A helical minibinder for an HxlR family regulator

The chemical problem at this site is how to cover a greasy surface that has charges all around it. Our target is a bacterial DNA-binding transcriptional regulator of the HxlR family. Its helices present leucine, isoleucine, methionine and tryptophan, bordered by lysine, arginine and acidic side chains. A binder has to fit against the nonpolar part while leaving the charged groups with either water or a suitable partner.

Here is the target sequence: MFPRSSPTPLPQPVPAGELAACPASDTFRRVGDKWSMLLVILLGTRPYRFNALHRSIEGISQRMLTRTLRTLETDGLVHREVFPTVPPSVEYSLTPLGRTLLEPLSALADWAVRHDDEIRAARAHAAEAGRAAGNGPGEHPPRTRALPSRTHRPEVTP

And here is the starting design, a 93-residue minibinder with two helices: GSEEERKRRLREQIRNEERALRLLQWWLRILETELEELEEELEALEESENGNEEAKEAIRDAMDEVSDFIFHVRRLIRRSRREIRRLKRALAQ

Predicted structure:
Amino acid sequence: MFPRSSPTPLPQPVPAGELAACPASDTFRRVGDKWSMLLVILLGTRPYRFNALHRSIEGISQRMLTRTLRTLETDGLVHREVFPTVPPSVEYSLTPLGRTLLEPLSALADWAVRHDDEIRAARAHAAEAGRAAGNGPGEHPPRTRALPSRTHRPEVTP
Amino acid sequence: GSEEERKRRLREQIRNEERALRLLQWWLRILETELEELEEELEALEESENGNEEAKEAIRDAMDEVSDFIFHVRRLIRRSRREIRRLKRALAQ
Repeated sequence: MFPRSSPTPLPQPVPAGELAACPASDTFRRVGDKWSMLLVILLGTRPYRFNALHRSIEGISQRMLTRTLRTLETDGLVHREVFPTVPPSVEYSLTPLGRTLLEPLSALADWAVRHDDEIRAARAHAAEAGRAAGNGPGEHPPRTRALPSRTHRPEVTP
Repeated sequence: GSEEERKRRLREQIRNEERALRLLQWWLRILETELEELEEELEALEESENGNEEAKEAIRDAMDEVSDFIFHVRRLIRRSRREIRRLKRALAQ
């Protein structure tokens, strides 16, 4: 009955050279990229032709869709098949490796749903503590996040 | 037989679609949380007299991008629900 923590955690801290060469770092980048994540979700339901994907994700440019699919193909997560029609037609699907990504993604989503109330309570408490502390206008706890700079900025004040 | 294989295939399709729906719903929560955080950040900057207009504009642009993505994810959720219903009706036949 004794729960065990992970048997072999990643080395910490991770040297910069090891991080850059680590395949796990590339996988985490894909999970954080909204277009890649969305494509993996869609391709998990069935194979898609390029135009069907483009229609399913209104607002994505053909250039962005092509780039994202190529990146997923290069990572071994997506398979591109060309059929000898006139003109040739192209179909995308998850590889067996890409399909294995669906389970850990689902587990993470399940964890997030299971703990949603606790996470929201923690955020609400932090927000109340920041206002109640009376640190003066504009003083906020650090909000450090590993998000693209366009969606979030690093917090510089503790 | 072939009827049994058809039903097995439909059940697999339903499972795949239901997984996609759960993941899309989780994505929506992440995006909605991000939008809320951006709104709070913009409000904080607007209450400050520092008036960093470049930072405010960057936040507004990010809010627009997230809002557009939320719109698309909501559409995909609705489509996934319709497909699940269609598949379940086909399974019942």

Nothing you will see is measured at the bench: the structures are computed, and every effect on binding is a prediction.

At the outset, the binder's first helix lays Leu23, Leu24, Trp26 and Trp27 against the target, while its second contributes Phe69, His72 and Leu76. Binder arginines reach polar groups around the edge. A script picks the mutations, and each mutant is built on the best design so far.

Mutant 1. Consider W26F/T33Y/A62Q. On the first helix, Trp26 rests on the target's Leu108, Ala109 and Ala112, and Thr33 just grazes target Arg123. Ala62, on the second helix, has no lasting contact. Relative to the starting design, predicted affinity is raised, so we keep all three mutations. Phe26 covers the same residues as the tryptophan, Tyr33 lies against Arg123, and Gln62 finds no partner. The binder also moves, bringing its Glu36 into a salt bridge with Arg123. A smaller ring may suit the leucine and alanine patch, and tyrosine offers a broad face to an arginine, but we cannot divide the credit among mutations made together.

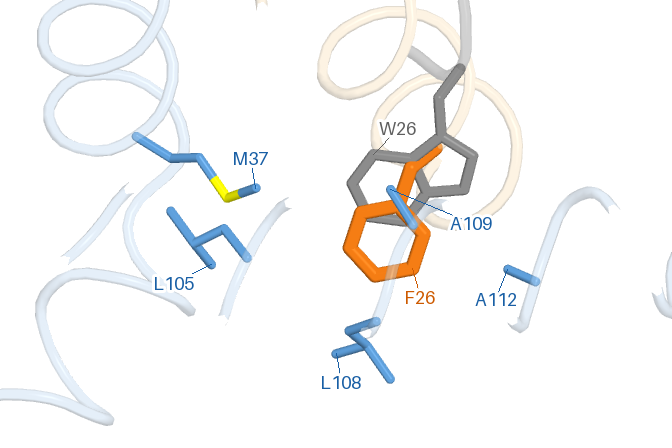
W26F beside target Met37, Leu105, Leu108, Ala109 and Ala112, with the old side chain gray, the new one orange and target residues blue. Each close-up shows one of several predicted models, with close polar atoms joined by dashes; the discussion ignores those that don't recur across predictions.

Mutant 2. S2T changes a serine at the very beginning of the first helix, which has no steady contact with the target. For this mutant, predicted affinity stays level, and we leave it behind. Threonine makes no contact either. The binder shifts and its Glu36 loses the bridge to target Arg123, which suggests that this particular pair is dispensable.

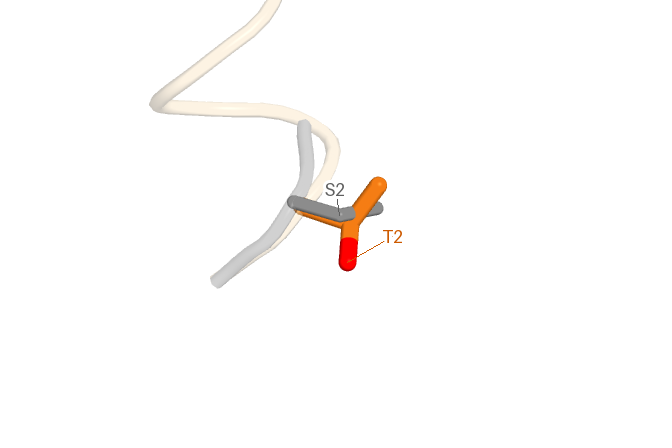
S2T, with the old binder laid onto the new pose and no target residue near enough to draw.

Mutant 3. R29N/F69Q/R75N involves both helices. Binder Arg29 forms a salt bridge with target Asp116, though it also sits near the like charge of Arg120. Phe69 leans on the target's Lys34 and Trp35, and Arg75 pairs with target Glu58. Now, when it comes to this combination, modelled binding gets worse, and it is dropped. Asn29 loses touch with the target, Asn75 hardly reaches Glu58, and Gln69 hydrogen-bonds to Lys34 but leaves Trp35. Target Lys34 also trades the binder's Leu31 and Glu34 for its Glu65. Asparagine is short and neutral, so losing the arginine salt bridges is a plausible cause, although no single mutation is isolated here.

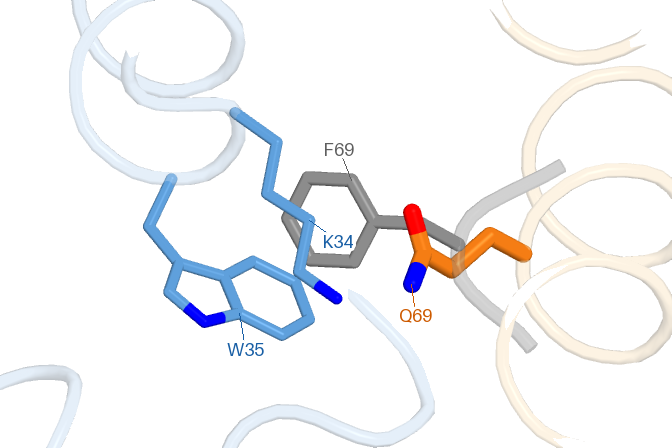
F69Q with the target's Lys34 and Trp35.

Mutant 4. H72I is on the second helix, where His72 lies against target Glu58 and hydrogen-bonds to its backbone. In terms of predicted binding, this is an improvement over the best design so far, and Ile72 is carried forward. The binder resettles, and the isoleucine touches the target's Trp35 and Ile57 as well as Glu58. The hydrogen bond is gone. The likely lesson is that burying a branched hydrocarbon against these nonpolar neighbours is worth more than a polar contact that water could also supply.

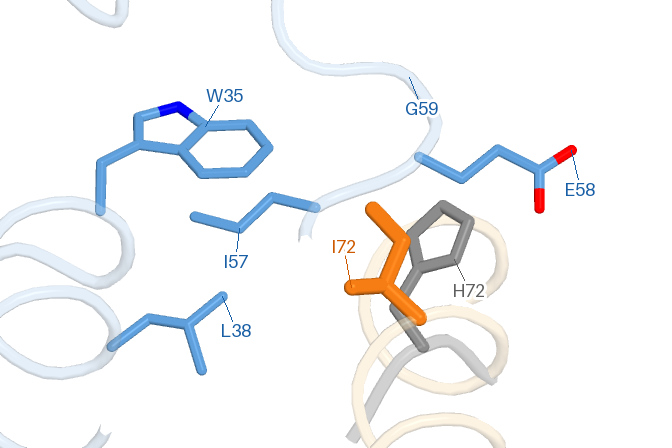
H72I among target Trp35, Leu38, Ile57, Glu58 and Gly59.

Mutant 5. F69Y adds a hydroxyl to a second-helix ring that now contacts the target's Lys34, Trp35 and Leu38. Next to the best design so far, this mutant is predicted to bind about equally well, so Phe69 stays. Tyrosine keeps Lys34 and Trp35 but loses Leu38 as the binder shifts. Its hydroxyl finds no steady hydrogen bond, so it seems to be tolerated without adding anything.

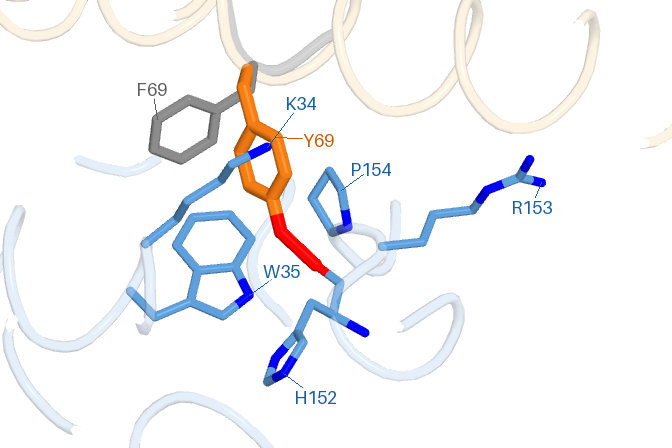
F69Y, with the old binder laid onto the new pose, near target Lys34, Trp35, His152, Arg153 and Pro154.

Mutant 6. Consider F69A, which takes that same ring away from target Lys34, Trp35 and Leu38. Computed affinity is neither raised nor lowered to any clear degree, and again we retain Phe69. Alanine only brushes Lys34, and the contacts do not explain why so much packing can go at no apparent cost. Position 69 appears permissive, which points a little more toward the arginine mutations in mutant 3, though that mutant still carried His72.

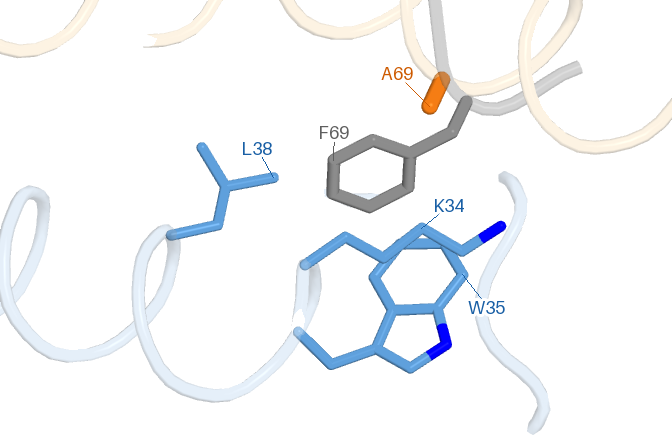
F69A beside target Lys34, Trp35 and Leu38.

Mutant 7. E46R reverses a charge far along the first helix, where Glu46 has no regular partner on the target. For this mutant, expected affinity stays level, and the mutation is not kept. The binder moves somewhat, but the arginine finds no partner either, presumably remaining in water.

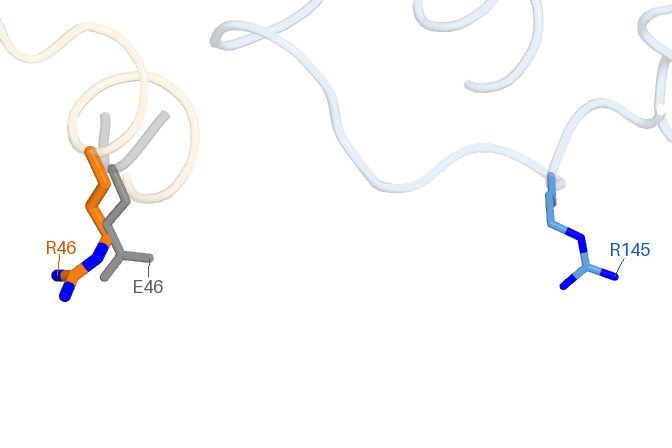
E46R with the target's Arg145.

Mutant 8. E46K puts a different positive side chain in place of that unengaged glutamate. When it comes to lysine, predicted binding stays where it was, and Glu46 remains. Lys46 also makes no lasting contact. Taken together, the two mutants suggest that the target is indifferent to the sign of the charge here.

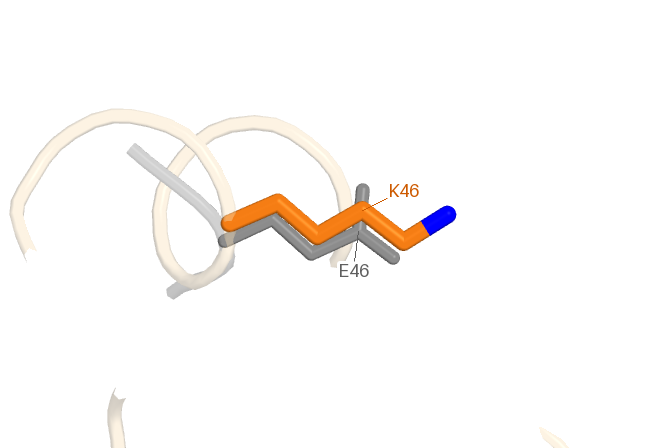
E46K, with the old binder laid onto the new pose and no target residue within drawing range.

Mutant 9. E40D shortens another first-helix glutamate that has no steady hold on the target. In terms of modelled binding, it is neither a gain nor a loss, and we set it aside. Aspartate keeps the charge and is just as unengaged, so there is probably no interaction for its shorter reach to alter.

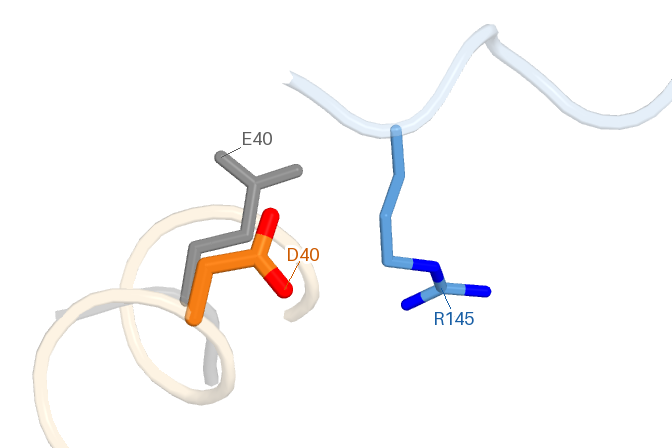
E40D with the target's Arg145.

Mutant 10. E40D/F71Y/L76I combines that mutation with two on the second helix. Binder Glu40 has no partner, Phe71 skims target Glu58, and Leu76 sits on the target's Leu38 and Leu42. Next to the best design so far, this mutant is expected to bind about equally well, and none of it is adopted. Asp40 stays free, Tyr71 still only skims Glu58, and Ile76 holds Leu38 but not Leu42. Binder Trp27 gains contact with Leu38, while Arg79 exchanges its hydrogen bonds to target Tyr48 and Ser56 for one to the Ser56 backbone. Isoleucine may retain enough nonpolar bulk to serve, although the other changes could mask a small cost.

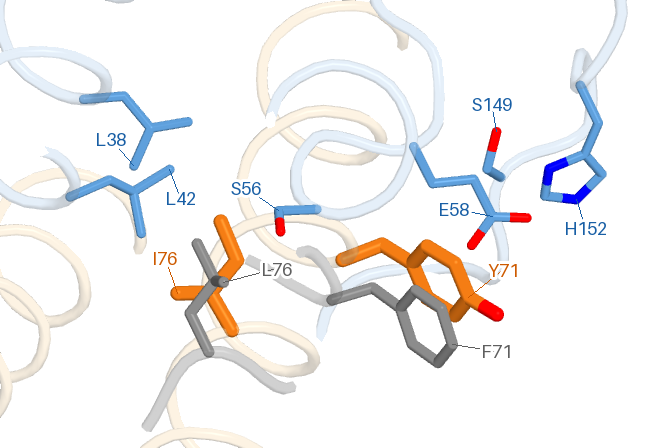
L76I and F71Y with target Leu38, Leu42, Ser56, Glu58, Ser149 and His152.

Mutant 11. Consider L76A, which cuts the leucine on target Leu38 and Leu42 back to a methyl group. Relative to the best design so far, predicted affinity is lowered, so Leu76 stays. Alanine reaches neither target leucine, and binder Arg79 again loses its hydrogen bonds to Tyr48 and Ser56. Those bonds were also disturbed in mutant 10 without a clear penalty, so the missing hydrophobic packing is the likelier cause.

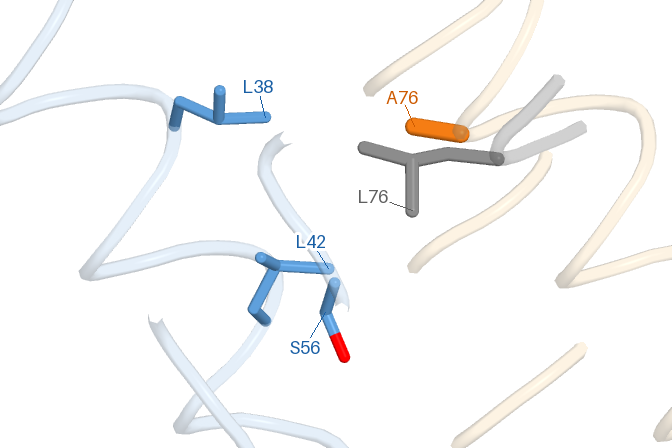
L76A facing target Leu38, Leu42 and Ser56.

Mutant 12. E40A removes the charge from the first-helix glutamate we met earlier, which has no consistent target contact. For this mutant, computed affinity stays level, and we keep Glu40. Alanine makes no contact and the binder holds its position. Neither length nor charge seems to matter much here.

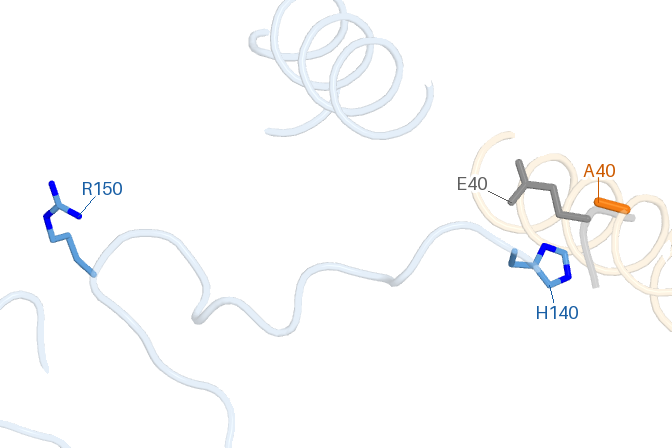
E40A with the target's His140 and Arg150.

Mutant 13. W27L replaces a large first-helix ring that presses on the target's Lys34 and Met37. Now, with leucine here, predicted binding gets better, and this becomes the best design so far. Leu27 only lightly touches Met37 and Leu38, so its own contacts do not account for the gain. But the binder shifts, and its neighbouring Phe26 now reaches Met37. One reading is that the bulky tryptophan keeps the helix from seating as well as it can.

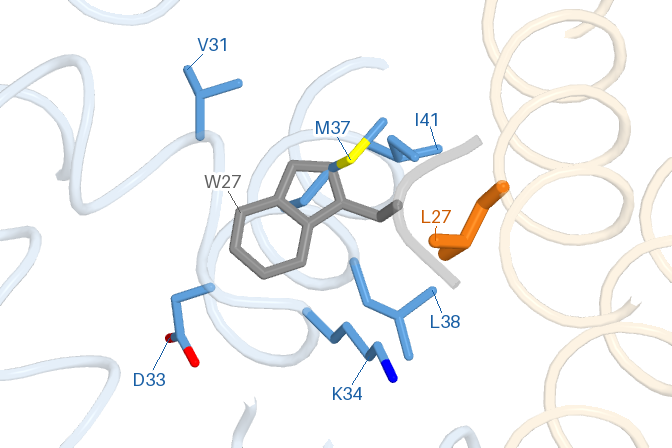
W27L among target Val31, Asp33, Lys34, Met37, Leu38 and Ile41.

Mutant 14. F71D puts an acid in place of a second-helix ring that, in the current pose, has no steady target contact. In terms of predicted binding, this is neither a gain nor a loss, and Phe71 is retained. Aspartate makes no contact either. Even a drastic change in chemistry can apparently pass unnoticed outside the interface.

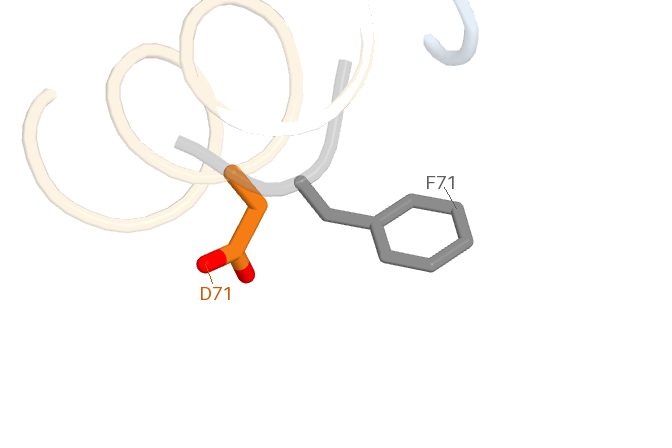
F71D, with no target residue close enough to show.

Mutant 15. R81K exchanges positive side chains on the second helix, where Arg81 does not engage the target. Next to the best design so far, this mutant is predicted to bind about equally well, so it is not taken up. Lysine likewise has no partner. Binder Leu27 settles more firmly on target Met37, evidently without a noticeable benefit.

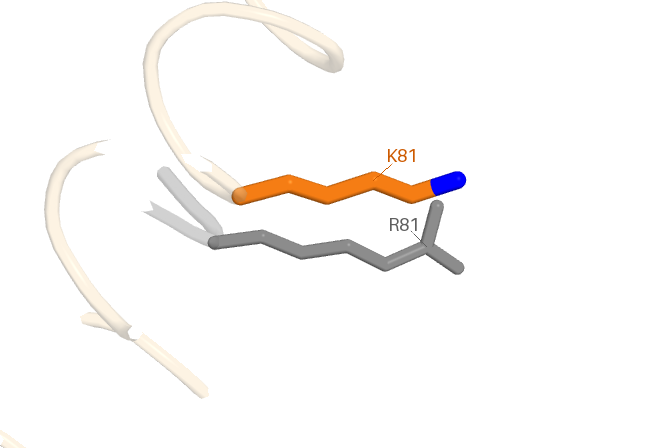
R81K, with no target residue nearby to draw.

The overall best is therefore mutant 13, carrying W26F/W27L/T33Y/A62Q/H72I. It is predicted to bind far better than the starting design, and its interface is modelled with confidence.

Here is its sequence: GSEEERKRRLREQIRNEERALRLLQFLLRILEYELEELEEELEALEESENGNEEAKEAIRDQMDEVSDFIFIVRRLIRRSRREIRRLKRALAQ

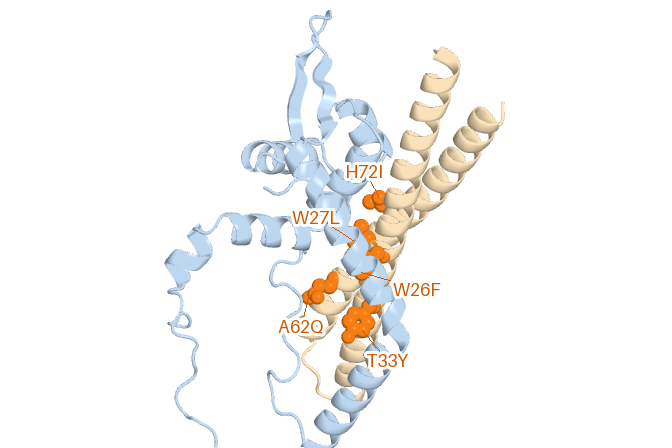
The final complex, with the target pale blue, the binder pale orange and side chains that differ from the start as orange spheres.

So what does this target want? The predictions favor a well-fitted nonpolar core. On the binder's second helix, that means isoleucine at 72 against target Trp35 and Ile57, and leucine, or perhaps isoleucine, at 76 over target Leu38. On the first helix, they favor leucine over tryptophan at 27. The best design also has Phe26 spanning target Met37, Leu108, Ala109 and Ala112, and Tyr33 on target Arg123, though these two were only introduced as part of a group. Binder Leu23 and Leu24 cover target Ile41, but were never varied.

At the rim, the predictions favor keeping binder Arg29 and Arg75, long positive side chains opposite target Asp116 and Glu58, with the caution that they were only replaced together and alongside Phe69. Position 69 itself tolerates tyrosine or alanine despite its contacts, and the mutations tried at binder positions 2, 40, 46, 71 and 81 make little computed difference. What the predictions advise against is a tiny side chain at 76, a return to histidine at 72 or tryptophan at 27, and probably short, neutral replacements for both of those rim arginines.